The target is 5-formyltetrahydrofolate cyclo-ligase from Bifidobacterium.

Target sequence: MRPPGRAPAGRTGDMNEQERIDTDKQDRRGRLLEARRRIDPARCLDAGRKLADLLAGQVLARIERSLGGQSLTVAAFASIRGEIAMDPSLDLLLGRGDQVLIPMLGTGTEVGWGRLQSRQDLDDMKRIPGWRPDEPDMPALPAQALGKADLILVPALAIDHAGIRLGRGGGWYDRALALRADRTPVVGICWPGEFVEAPLPHLDHDLPVDAVLTPEGFTPTAAGLSRRPGTDHNGDEQG

Starting nanobody, numbered sequentially rather than by an antibody scheme: DVQLQASGGGSVQAGGSLRLSCVASQNLEDFRVIGWYRQVPGSQRERVALILNEVIFYAGSVEGRFTISRDNAKNSIYLQMNNLKPEDSAVYYCRAYNGNSYWGQGTQVTVSS

All structures and changes in binding described here come from computation, not from experiment.

## Variant 1

The nanobody's Arg32 is mutated to Tyr and Gly99 to Leu. In the parent, here the starting sequence, Arg32 of CDR1 forms a salt bridge with target Asp91, and Gly99 of CDR3 grazes target Arg119. Predicted binding is much weaker, and the parent is kept. The variant cannot be placed reliably on the target, so it is unclear whether the lost charge pair or the added bulk is responsible.

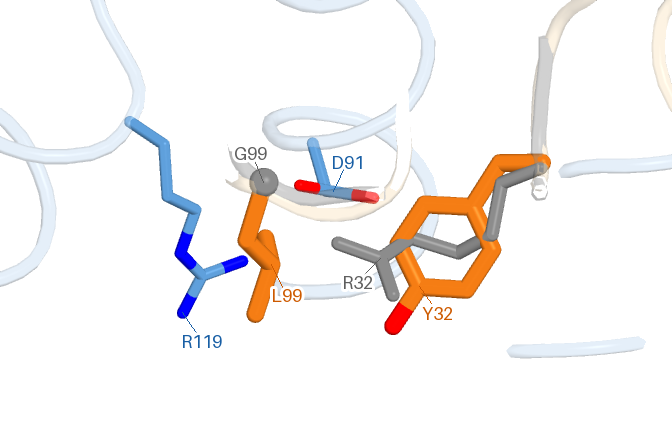
Arg32 to Tyr and Gly99 to Leu, overlaid on the parent's pose near target Asp91 and Arg119, with old side chains gray, new ones orange and target residues blue. Throughout, dashed lines are the polar contacts of just the one model drawn; the text counts only contacts that most of the models share.

## Variant 2

CDR2 receives Phe57 to Tyr and Tyr58 to Gly. Phe57 rests against the target's helical Ala56, Leu60, Ala61 and Glu64, while Tyr58 only brushes Glu64 and Arg65. The pair is expected to reduce affinity and is dropped.

Tyr57 keeps much of the packing, reaches target Arg96 and hydrogen bonds to the Ala56 backbone. However, framework residues Tyr37 and Arg47 lose backbone hydrogen bonds to target Arg96 and Gly69, respectively. The hydroxyl may suit this largely nonpolar patch poorly, or Gly58 may loosen the strand.

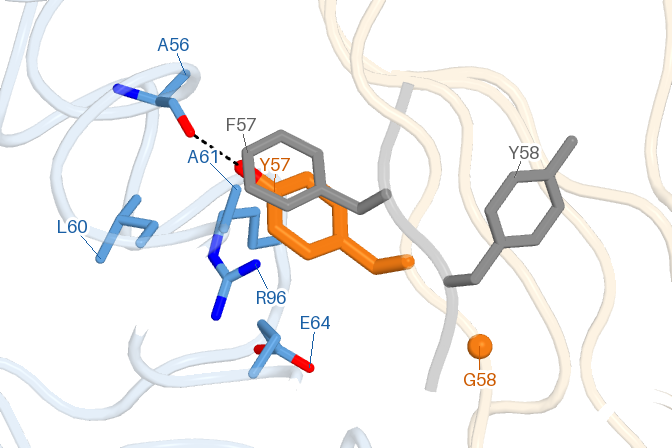
Phe57 to Tyr and Tyr58 to Gly, with target Ala56, Leu60, Ala61, Glu64 and Arg96.

## Variant 3

This variant combines Phe57 to Arg, on the same helical patch, with Arg95 to Thr in CDR3, where Arg95 hydrogen bonds to the backbone of target Gly95. A large reduction in affinity is expected, so the parent stays. No dependable complex emerges. A plausible cause is that a charged, flexible chain replaces a hydrophobic ring close to target Arg96, although Thr95 may contribute.

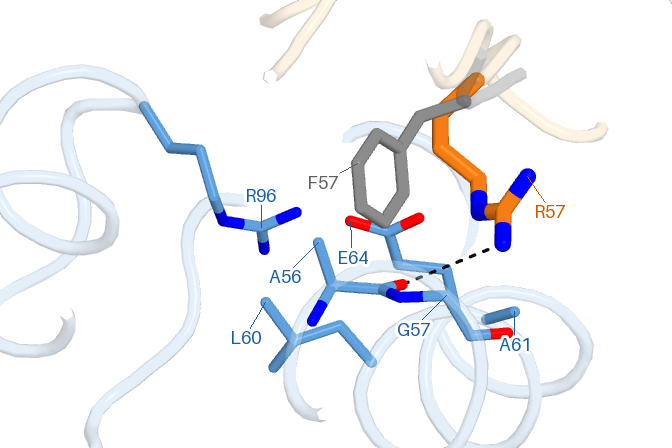
Phe57 to Arg, with target Ala56, Gly57, Leu60, Ala61, Glu64 and Arg96.

## Variant 4

The mutations are Leu52 to Ile and Asn53 to Asp, both in CDR2. Leu52 lies against target Leu92 and Arg96, and Asn53 hydrogen bonds to target Asp53. Predicted binding is far weaker, and neither is retained. The binding mode is uncertain, but swapping an amide for a carboxylate beside the target's aspartate could turn a hydrogen bond into repulsion.

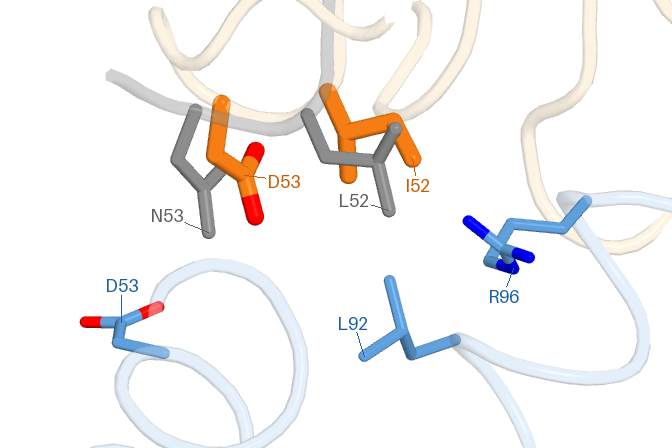
Leu52 to Ile and Asn53 to Asp, with target Asp53, Leu92 and Arg96.

## Variant 5

Here Arg32 to Glu accompanies Asn53 to Gly and Tyr58 to Phe. The original residues pair with target Asp91, hydrogen bond to target Asp53 and skim target Glu64 and Arg65, respectively. The set is expected to reduce affinity sharply and is discarded. With no trustworthy pose, the cause remains open, though Glu32 would plausibly be repelled by Asp91.

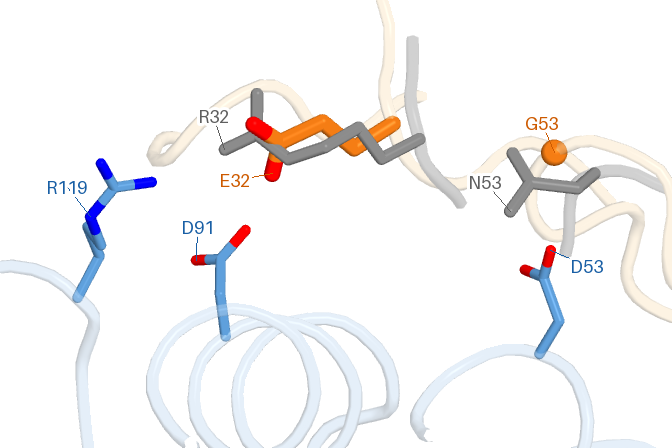
Arg32 to Glu and Asn53 to Gly, with target Asp53, Asp91 and Arg119.

## Variant 6

Glu54 to Asp and Ile56 to Thr in CDR2 join Ser101 to Ala in CDR3. None of the three original residues contacts the target consistently. Predicted binding is stronger, and this variant becomes the parent. The new residues also stay clear of the target, while the nanobody's Ala59 now meets target Gly68. The contacts offer little explanation, and any effect of the mutations is probably indirect.

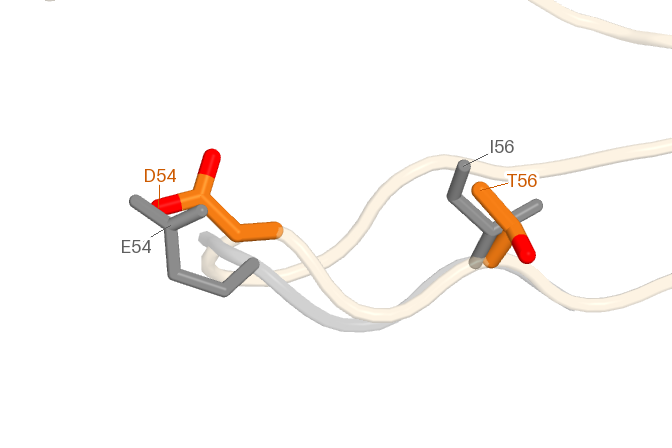
Glu54 to Asp and Ile56 to Thr, with no target residue near enough to draw.

## Variant 7

The nanobody's Leu52 is mutated to Val and Asn53 to Gly. Leu52 touches target Leu92 and Arg96, and Asn53 bonds to target Asp53. Together the mutations are expected to enhance affinity, and both are carried forward.

Val52 keeps the same partners, while Gly53 makes no lasting contact. The nanobody's Val33 gains contact with target Arg96, and its Gly60 forms a backbone hydrogen bond with target Gly68. Arg47 rearranges its bonding to target Gly69, and Tyr37 loses its bond to Arg96. Smaller side chains may let the nanobody settle differently against the target. Evidently Gly53, also present in variant 5, can be tolerated.

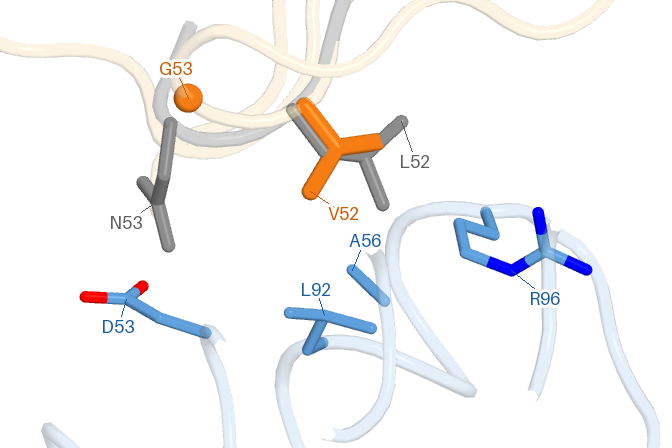
Leu52 to Val and Asn53 to Gly, with target Asp53, Ala56, Leu92 and Arg96.

## Variant 8

Phe57 to Asp is paired with Tyr58 to Phe. Phe57 still covers the target patch from Ala56 to Glu64, and Tyr58 now sits at the edge of target Gly69. Predicted binding is much weaker, leaving the parent in place.

Asp57 gains a salt bridge with target Arg96, but gives up Ala56 and Leu60 and lies near the like-charged Glu64. The nanobody's Val33 and Val52 both lose contact with Arg96, while Phe58 stays peripheral. The new charge pair probably cannot replace the ring's hydrophobic packing.

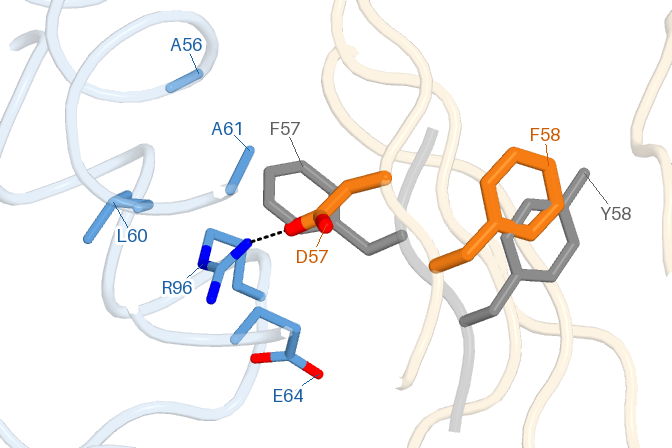
Phe57 to Asp and Tyr58 to Phe, with target Ala56, Leu60, Ala61, Glu64 and Arg96.

## Variant 9

CDR1 receives Glu29 to Leu and Arg32 to Leu. Glu29 has no persistent partner, whereas Arg32 forms the salt bridge with target Asp91. Predicted binding is stronger, and the variant becomes the new parent.

Leu32 nestles against target Asp91 and Leu92, Leu29 makes no stable contact, and Arg47 loses a hydrogen bond to the backbone of target Gln70. The salt bridge is therefore dispensable, perhaps because water competes for the charges. Nonpolar contact at position 32 may help, but the two mutations are not separated.

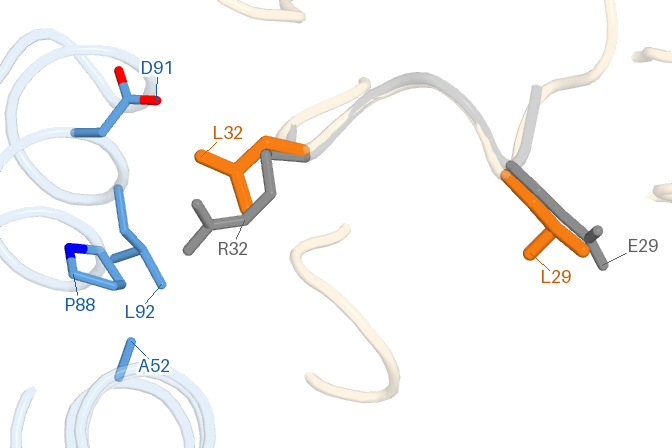
Arg32 to Leu and Glu29 to Leu, with target Ala52, Pro88, Asp91 and Leu92.

## Variant 10

The mutations are Val52 to Phe, Ala59 to Asn and Tyr97 to Glu. Val52 contacts target Leu92 and Arg96, and Ala59 lightly touches the Gly68–Gly69 loop. Tyr97, in CDR3, hydrogen bonds to target Asp91 and leans on Gly95. The combination is expected to reduce affinity greatly and is not kept.

The nanobody shifts on the target. Asn59 presses against the loop, but Phe52 loses Arg96, Glu97 loses the bond to Asp91, and Arg47 loses its bond to Gly69. Phenylalanine may be too large here, and glutamate is a poor partner for aspartate.

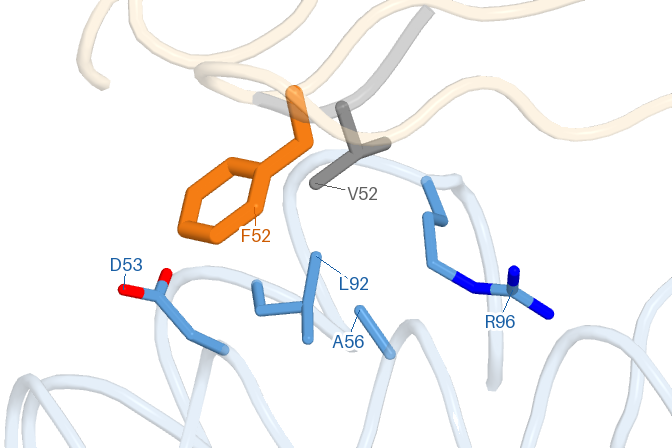
Val52 to Phe, with target Asp53, Ala56, Leu92 and Arg96.

## Variant 11

Leu32 to Thr is combined with Asn100 to Asp in CDR3. Leu32 lies against target Asp91 and Leu92, while Asn100 has no regular contact. Predicted binding is essentially unchanged, and the parent is retained. Thr32 only grazes Asp91, and Asp100 remains unengaged. This suggests that leucine's packing is not essential and cannot by itself explain variant 9.

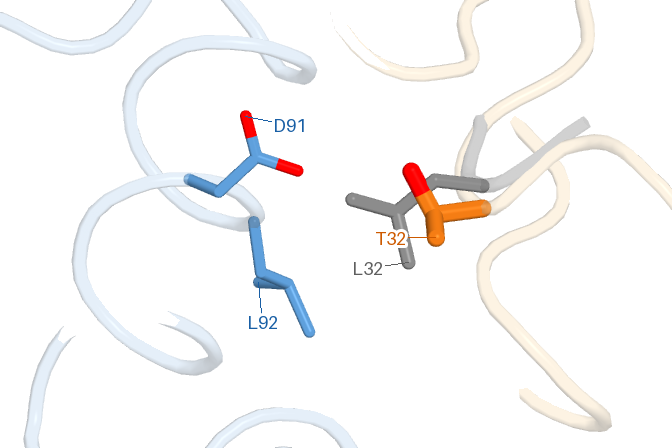
Leu32 to Thr, with target Asp91 and Leu92.

## Variant 12

The nanobody's Tyr58 is mutated to Leu and Arg95 to Ser. Tyr58 brushes target Gly69, and Arg95 hydrogen bonds to the target's Gly95 backbone. Little change in affinity is expected, so the parent stays. Leu58 keeps the marginal contact, and Ser95 makes none that lasts. The arginine's bond thus seems to contribute little, which points toward Arg57 as the likelier problem in variant 3.

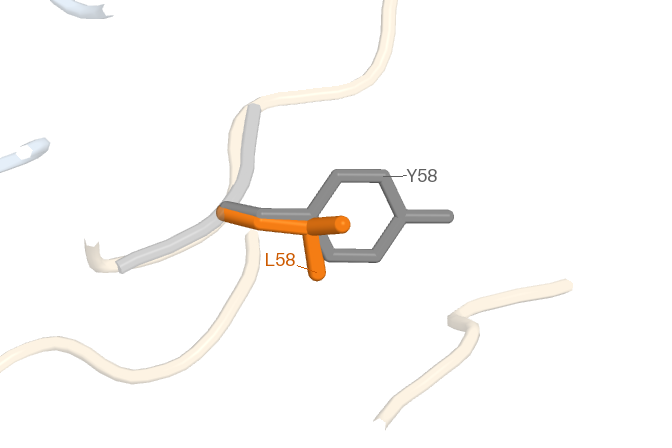
Tyr58 to Leu, with no target residue close enough to show.

## Variant 13

Asp54 to Glu restores the starting residue in CDR2, alongside Asn98 to Tyr in CDR3. Neither parent residue engages the target steadily. Predicted binding stays about the same, and the variant is not adopted. Both replacements remain off the interface, which probably explains the tolerance, although Arg47 regains its bond to the backbone of target Gln70.

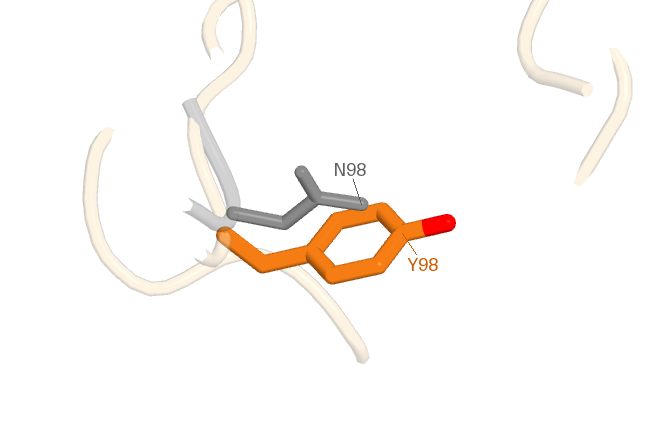
Asn98 to Tyr, with no target residue within drawing range.

## Variant 14

This variant carries Leu50 to Pro, Phe57 to Tyr and Arg95 to Ile. Leu50, in CDR2, contacts target Arg96, Phe57 covers the helical patch, and Arg95 bonds to target Gly95. Predicted binding is far weaker, and the parent is kept. No reliable pose is found. Because Tyr57 still allows one in variant 2 and Arg95 is replaceable in variant 12, suspicion falls on proline, which could distort the strand.

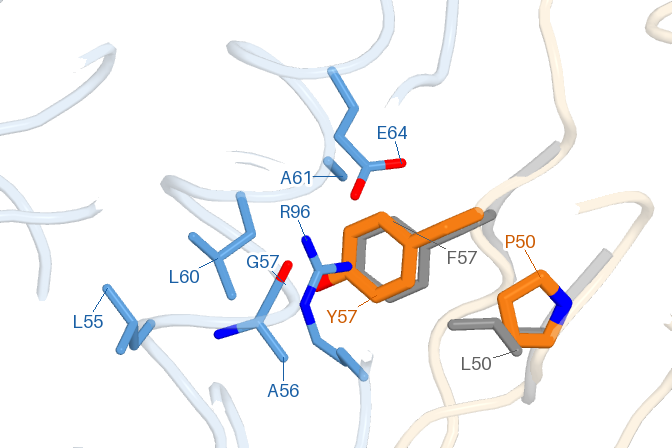
Phe57 to Tyr and Leu50 to Pro, overlaid on the parent's pose with target Leu55, Ala56, Gly57, Leu60, Ala61, Glu64 and Arg96.

## Final design and target preferences

The best design is variant 9, which carries Glu29 to Leu, Arg32 to Leu, Leu52 to Val, Asn53 to Gly, Glu54 to Asp, Ile56 to Thr and Ser101 to Ala. Its predicted binding is much stronger than that of the starting nanobody, and its interface is modelled with confidence.

Final sequence: DVQLQASGGGSVQAGGSLRLSCVASQNLLDFLVIGWYRQVPGSQRERVALIVGDVTFYAGSVEGRFTISRDNAKNSIYLQMNNLKPEDSAVYYCRAYNGNAYWGQGTQVTVSS

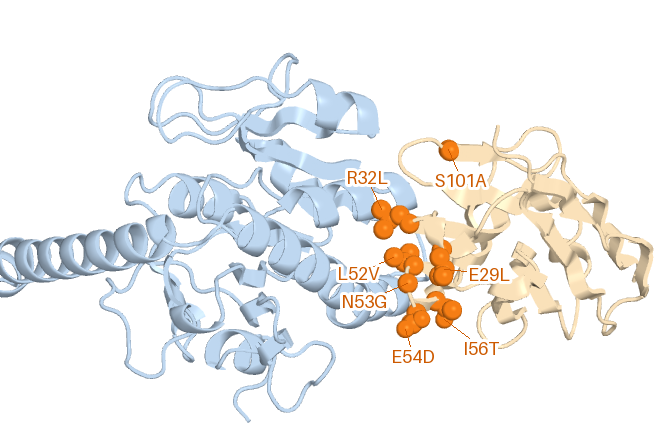
The final complex, with the target pale blue, the nanobody pale orange and side chains that differ from the start as orange spheres.

The predictions favor a largely nonpolar binder surface against the target's helices. Phe57 covers target Ala56, Leu60, Ala61 and Glu64, with Val55 alongside, and every variant that replaces it has weaker predicted binding, though always with other mutations present. The compact aliphatic residues Val33, Leu50 and Val52 gather around target Arg96. At the edges, the nanobody's Tyr97 hydrogen bonds to target Asp91, its Arg47 pairs with Glu64, and its Arg47 and Gly60 bond to the backbone of the Gly68–Gly69 loop.

Position 32 accepts Leu or Thr, position 53 accepts Gly, and position 95 does not need Arg. As far as these combined mutations show, the predictions argue against charge at position 57, aromatic bulk at 32 or 52, proline at 50, and acidic residues at 32, 53 or 97, which face the target's aspartates.